# Nanobody mutations against a Straboviridae valyl-tRNA synthetase modifier

The target was the valyl-tRNA synthetase modifier from Straboviridae.

Target sequence: MKYLIALLFVPMISIGTPMEDAINAAKYFCKEDKECIDILAIELDSSYYEGTKDSKNKNKYAALKKKETSLEDLCEKAPDSGICETYKLALMERYIAGITR

Starting nanobody (both chains numbered sequentially): QVQLVESGGGLVQAGGSLRLSCAASGRTFGILSMGWFRQAQGKEREFVATIIRIGGGTYYTNSVKGRFTISRDDATNTVYLQMNSLKPEDTAIYYCAADRSALGLFSRQEFEADYWGQGTQVTVSS

A model of the two together, with the target as the first chain:
């Protein structure tokens, strides 16, 4: 349920390294704040790296479900739930990019 | 519900070292990104260092790079800030902060971490 439909509506061309993709995603949340960008990019790229470690898993559906569950509470206390849910989708997208490489 | 308690602050001469600790209570420690911030008298609070829960990545503000090291010990629910080669300009109250993600620590236009410690004073004499 939930986030797979949103991914179908945001098919962006990736032409950089995984870290460059993470930086570009972070800019949406951080605008021009370089410190914010760098820190969020580390978190986003870590999600990609986790996905690459799971790319050898024969049951990728189970791996995807486990990742989704690990992010379940991410936005529980967020002051802006809309922005936080968008960030959760970004984390999930980076993970999917990693597990499917 | 997480409580953060800092310790290890004090008075030290320039060139010296201190190790700050931030002990976390609560079952959510393992899913938190943690950070250290500091506030010198008369100045705004500024970022010092962070350690991201997923992957364990670290980031430091430029003025402390190479001198400070952040680490975490999941067995004791504690985050450390090892401060070496201390300078008088490092004098400040140091705060530990935590959020479920880096976004909460550095969200657009807001530093609204879910959890903050009460702070520990670090004073570096010349």
């Amino acid at each position: 349920m939930k986030y797979l439909i949103a991914l179908l509506f945001v098919p962006m061309i990736s032409i950089g390294t995984p870290m460059e993709d993470a930086i570009n995603a972070a800019k949406y949340f951080c605008k021009e704040d370089k410190e914010c960008i760098d820190i969020l990019a580390i978190e986003l790229d870590s999600s990609y790296y986790e996905g690459t470690k799971d790319s050898k898993n024969k049951n990728k559906y189970a791996a995807l479900k486990k990742k989704e569950t690990s992010l379940e509470d991410l936005c529980e206390k967020a002051p802006d739930s809309g922005i936080c849910e968008t960030y959760k989708l970004a984390l999930m997208e980076r993970y999917i990019a990693g597990i499917t490489r | 519900q997480v409580q953060l308690v800092e310790s290890g602050g004090g008075l030290v001469q320039a060139g010296g070292s201190l190790r700050l600790s931030c002990a976390a209570s609560g079952r959510t420690f393992g899913i938190l990104s943690m950070g250290w911030f500091r506030q010198a008298q008369g100045k705004e609070r500024e970022f010092v260092a962070t350690i991201i829960r997923i992957g364990g990545g670290t980031y430091y503000t430029n003025s402390v790079k190479g001198r400070f090291t952040i680490s975490r010990d999941d067995a004791t629910n504690t985050v450390y800030l090892q401060m070496n080669s201390l300078k008088p300009e490092d004098t400040a109250i140091y705060y530990c902060a935590a959020d479920r993600s880096a976004l909460g620590l550095f969200s657009r236009q807001e530093f609204e971490a879910d959890y903050w410690g009460q702070g520990t004073q670090v004073t570096v004499s010349s």

All structures were computed, and every statement about binding comes from a prediction of the interface rather than a measurement.

## 1. S33N and Q109Y

Together, S33N in CDR1 and Q109Y in CDR3 were predicted to be beneficial relative to the starting design. Asn33 kept the serine's hydrogen bond to target Glu43. Gln109 had only grazed target Lys31, whereas Tyr109 hydrogen-bonded to the backbone of target Phe29 and rested against Ile83. These contacts may have outweighed those lost by binder Arg100 and Leu103, although neither mutation was tested alone. Both were carried forward.

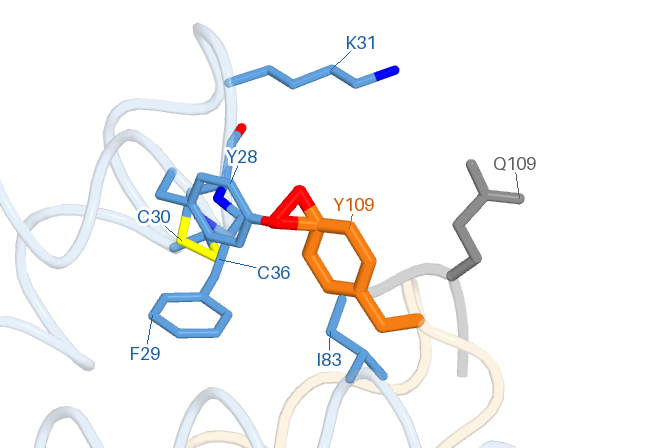
Q109Y near target Phe29, Lys31 and Ile83, with the old side chain in gray, the new one in orange and target residues in blue. The close-ups each come from a single predicted structure, whose polar contacts are dashed; only those that persist from model to model count as bonds in the text.

## 2. N33G and F111Y

Combining N33G with F111Y in CDR3 made the modelled interaction much weaker than in the best design so far. The variant could not be placed reliably and was dropped. Glycine removed the side chain that bonded to target Glu43, while tyrosine added a hydroxyl where Phe111 had skimmed target Pro79, Asp80 and Ile83. Either could have been responsible.

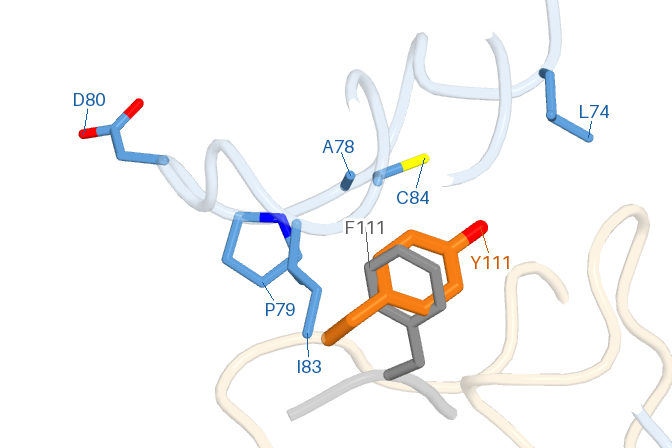
F111Y near target Pro79, Asp80 and Ile83.

## 3. Y59N

With Y59N in CDR2, predicted affinity was much lower. Tyr59 had lain across target Glu35, Asp38, Ile39 and Ile42 and hydrogen-bonded to Asp38. No dependable pose emerged for the variant, but the short, polar asparagine probably could not cover this helical surface as the ring had. Tyrosine was retained.

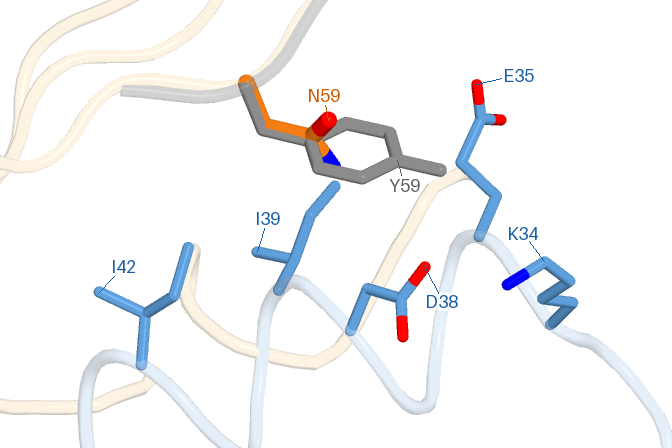
Y59N beside target Glu35, Asp38, Ile39 and Ile42.

## 4. S101Y

The CDR3 mutation S101Y was predicted to be deleterious. Ser101 had sat against target Leu74, and the tyrosine variant had no well-defined binding mode. A large ring may have exceeded the available space, and the mutation was discarded.

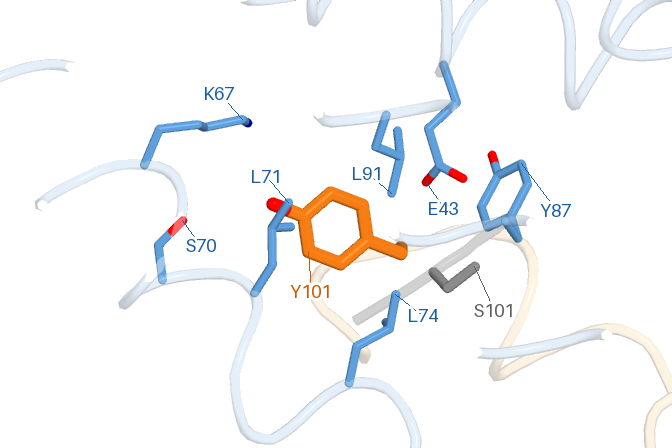
S101Y among target Leu71, Leu74, Tyr87 and Leu91.

## 5. G57H

G57H in CDR2 weakened the modelled interaction. Gly57 had made only marginal contact with target Ile42, and the variant's placement was uncertain. Histidine may have crowded the site or restricted a backbone shape that glycine allowed. Glycine stayed.

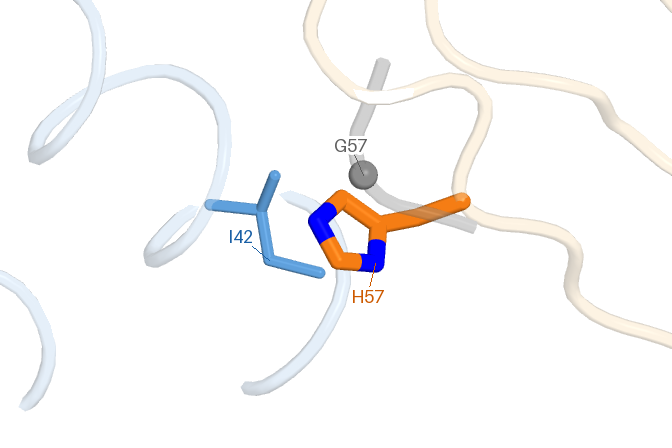
G57H next to target Ile42.

## 6. F111I

F111I was predicted to be neutral. Like phenylalanine, Ile111 brushed target Pro79 and Ile83, although it no longer reached Asp80. Elsewhere, binder Arg100 gained contact with target Asp73. An aromatic ring therefore seemed unnecessary at this peripheral position, but the mutation was not adopted.

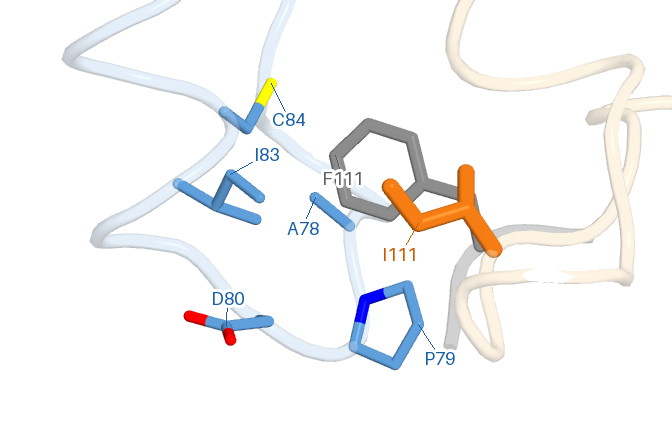
F111I near target Pro79, Asp80 and Ile83.

## 7. L103I

Predicted affinity fell with L103I in CDR3. Leu103 had rested against target Tyr87, and the isoleucine variant could not be positioned with confidence. The two residues are similar in size and hydrophobicity, but isoleucine branches closer to the backbone, which suggested that shape mattered here. Leucine was kept.

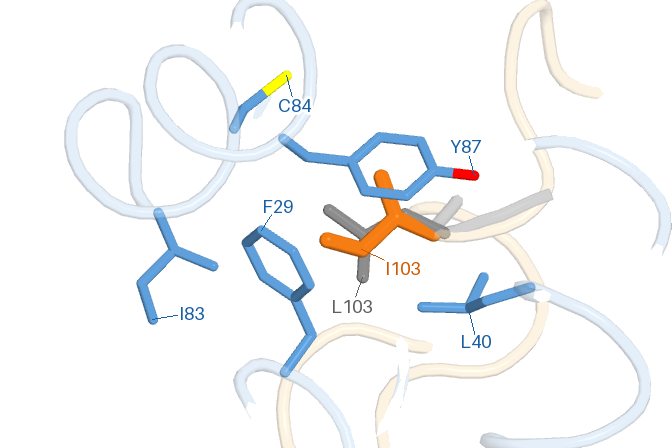
L103I among target Phe29, Leu40, Ile83 and Tyr87.

## 8. S101N and L103H

The pair S101N and L103H was predicted to be strongly deleterious. The original residues had contacted target Leu74 and Tyr87, respectively, and the variant yielded no reliable complex. Burying an amide and an imidazole against this largely nonpolar surface may have been costly, although their effects could not be separated. Neither was kept.

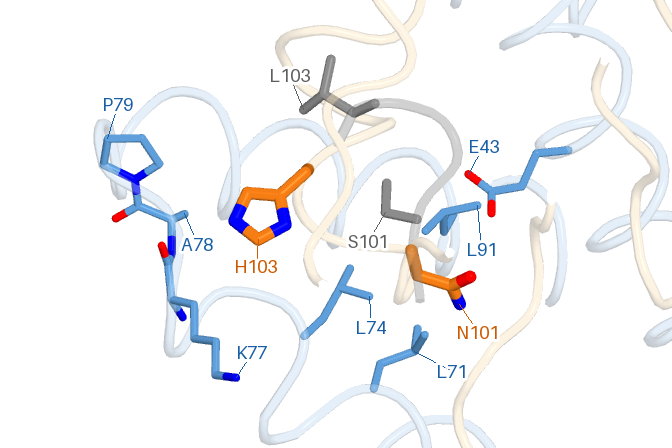
S101N and L103H with target Glu43, Leu71, Leu74 and Leu91.

## 9. N33M, T50N, R108L and Y115Q

The modelled interaction became much weaker with N33M, T50N in CDR2, and R108L and Y115Q in CDR3. Beforehand, Asn33 had hydrogen-bonded to target Glu43, Thr50 had contacted target Ile39, Arg108 had formed a salt bridge with target Asp33, and Tyr115 had grazed target Lys77. Methionine and leucine could not supply those bonds to acidic side chains, but without a trustworthy pose the cause remained open. The set was rejected.

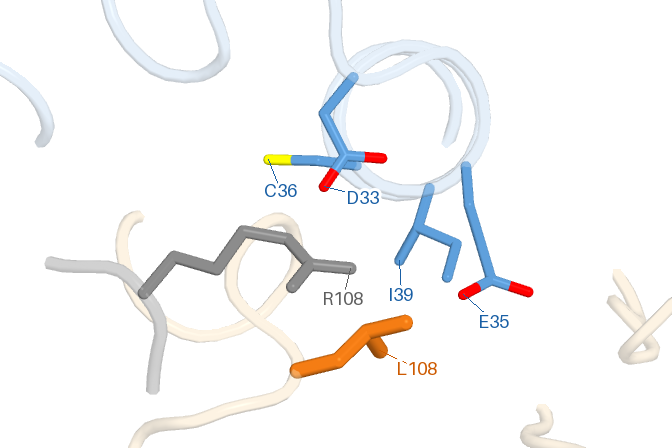
R108L near target Asp33, Glu35, Cys36 and Ile39.

## 10. S101T

S101T raised predicted affinity. Thr101 preserved the serine's contact with target Leu74 and also reached Tyr87. Binder Arg100 regained contact with Leu74, while binder Glu110 lost contact with target Pro79. The extra methyl group probably filled a small nonpolar gap, consistent with a site too tight for the tyrosine of step 4. This variant became the best design so far.

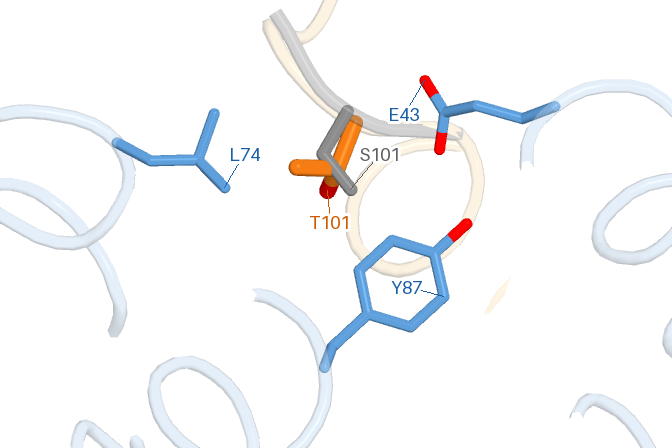
S101T beside target Glu43, Leu74 and Tyr87.

## 11. F106Y

F106Y in CDR3 was predicted to be beneficial. The ring stayed against target Glu35, Cys36 and Ile39, and Tyr106 added a hydrogen bond to Glu35. The hydroxyl apparently used the acidic edge of this patch without disturbing the nonpolar contacts. The mutation was carried forward.

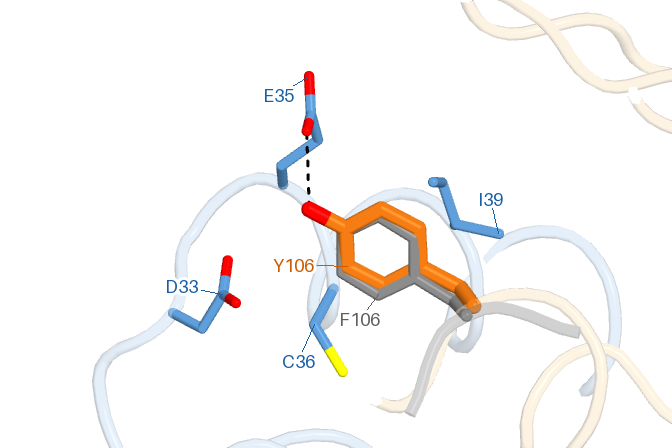
F106Y near target Asp33, Glu35, Cys36 and Ile39.

## 12. I54R, Y59F, L103S and Y109W

Introducing I54R and Y59F in CDR2 with L103S and Y109W in CDR3 lowered predicted affinity sharply. Ile54 had contacted target Ser46 and Glu50, whereas Tyr109 by now only skimmed target Asp33. Phe59 lacked the hydroxyl for bonding to target Asp38, and Ser103 lacked the bulk that had met target Leu40 and Tyr87. Those two losses were plausible causes, but the pose was unresolved and no mutation was isolated. All four were discarded.

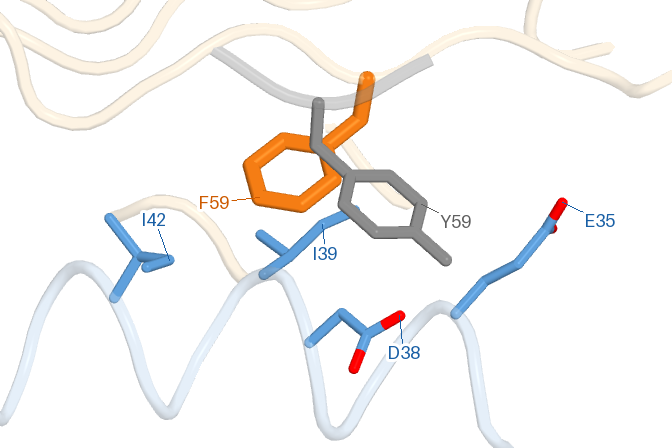
Y59F beside target Glu35, Asp38, Ile39 and Ile42.

## 13. R100P and F111M

With R100P and F111M, both in CDR3, the modelled interaction grew stronger. Pro100 kept contact with target Leu74 but gave up the arginine's salt bridge to Asp73 and hydrogen bond to the Ser70 backbone. Met111 contacted only target Pro79, where phenylalanine had also met Asp80 and Ile83. Binder Tyr109 gained a hydrogen bond to target Asp33, and binder Tyr115 traded its hydrogen bond with target Lys77 for simple contact.

These contacts did not readily explain the gain, though proline may have stiffened the loop in a useful shape. Both mutations were adopted.

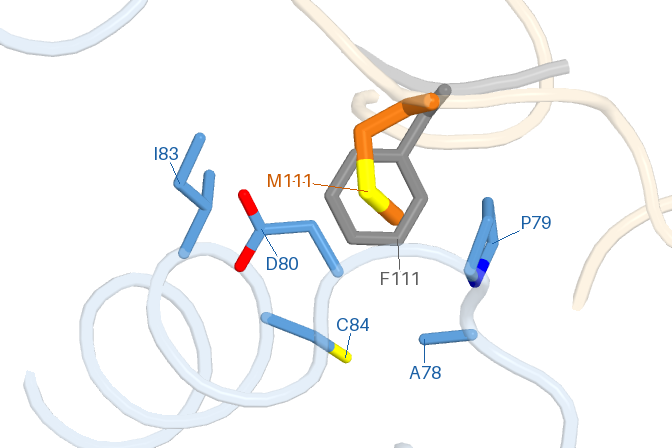
F111M near target Pro79, Asp80 and Ile83.

## 14. P100Y and D114E

The CDR3 mutations P100Y and D114E were jointly predicted to be deleterious. Tyr100 still met target Leu74, and Glu114 added a salt bridge to the aspartate's contact with target Lys77. However, binder Tyr115 lost contact with Lys77, and binder Arg53 approached the similarly charged target Lys67. These shifts, or the loss of proline's rigidity, may have outweighed the new bridge. The pair was dropped.

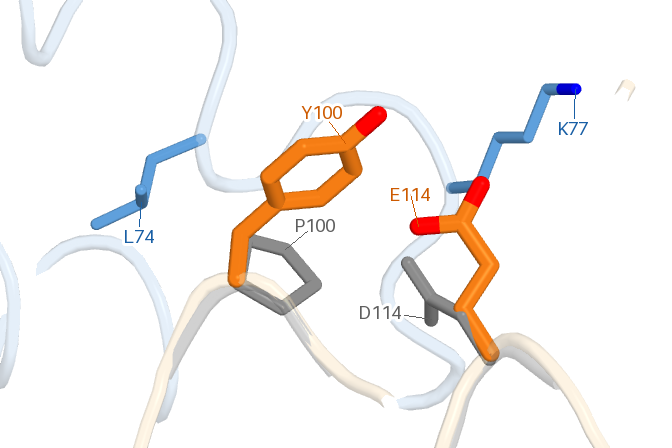
P100Y and D114E with target Leu74 and Lys77.

## 15. I54Y

Predicted affinity was far lower with I54Y. Ile54 had lain against target Ser46 and hydrogen-bonded to it through the backbone, whereas Tyr54 made no persistent target contact. Binder Leu103 also lost contact with target Leu40, while binder Arg53 gained a salt bridge to target Glu43. The bulky ring may have unsettled the fit beyond its own position, and it was not retained.

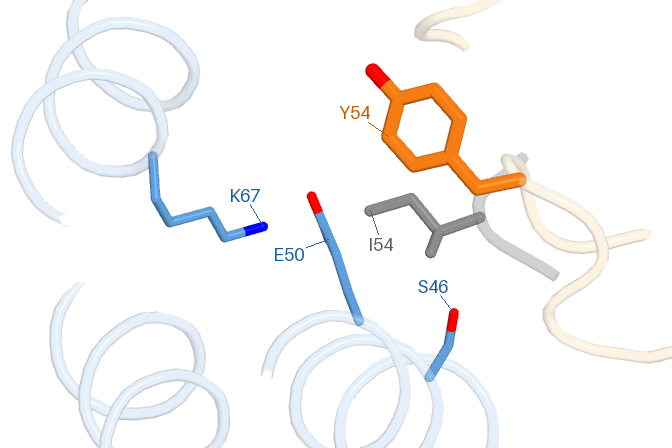
I54Y near target Ser46, Glu50 and Lys67.

## 16. I54E, G56A, Y106L and Y115S

Together, I54E and G56A in CDR2 and Y106L and Y115S in CDR3 strengthened the modelled interaction. Glu54 lost the isoleucine's contacts with target Ser46 and lay near the like-charged Glu50. Ala56 lightly touched target Ile42 and Ser46, where glycine had made no lasting contact. Leu106 stayed against target Cys36 and Ile39 but lost the tyrosine's hydrogen bonds to Asp33 and Glu35, and Ser115 gave up contact with target Lys77.

Binder Arg53 bridged to target Glu43 while approaching Lys67, but that bridge had also accompanied the decline in step 15. The contacts thus left the gain largely unexplained, and no single mutation could be credited. All four were kept.

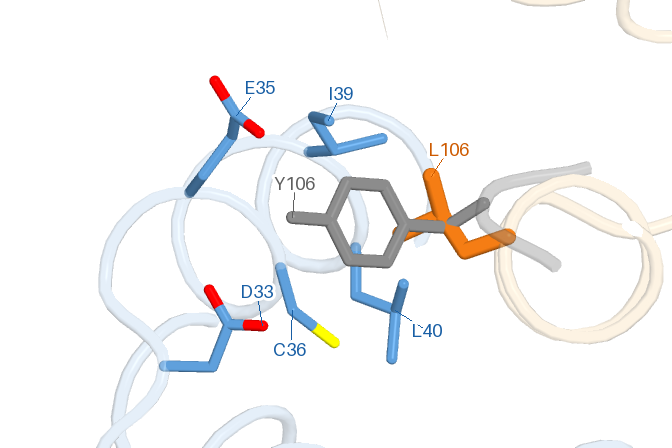
Y106L near target Asp33, Glu35, Cys36 and Ile39.

## The best design and the target's preferences

Step 16 gave the best design overall, with a confidently modelled interface and much higher predicted affinity than the start. It carried S33N, I54E, G56A, R100P, S101T, F106L, Q109Y, F111M and Y115S.

Final sequence: QVQLVESGGGLVQAGGSLRLSCAASGRTFGILNMGWFRQAQGKEREFVATIIREGAGTYYTNSVKGRFTISRDDATNTVYLQMNSLKPEDTAIYYCAADPTALGLLSRYEMEADSWGQGTQVTVSS

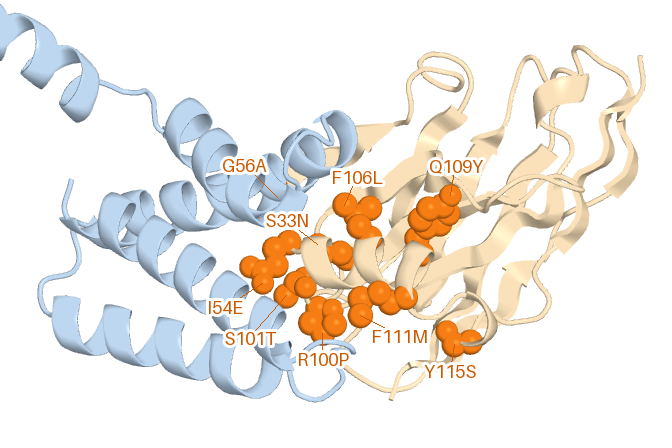
The final complex, with the target in pale blue, the binder in pale orange and side chains that differ from the start as orange spheres.

The predictions favored nonpolar coverage of the target's helices, bordered by hydrogen bonds to acidic residues. On one side, binder Tyr59 covered target Ile39 and Ile42 and bonded to Asp38, supported by binder Phe47, Thr50 and Ile52. Target Glu43 was engaged by binder Asn33, Arg53 and the Ala102 backbone, so a hydrogen-bond donor appeared useful at position 33.

In CDR3, the models preferred leucine at 103, against target Phe29, Leu40, Ile83 and Tyr87, and a compact threonine at 101, against target Leu74 and Tyr87. Position 106 suited a hydrophobic group over target Cys36 and Ile39. Tyrosine outperformed phenylalanine there, and leucine was accommodated alongside other mutations. Position 111 tolerated several nonpolar side chains, while Pro100 was supported only in combination.

The predictions argued against bulky rings at binder positions 54, 57 and 101, against shortening Tyr59 to asparagine, and against even a conservative replacement of Leu103. A new salt bridge was not by itself a sign of higher predicted affinity.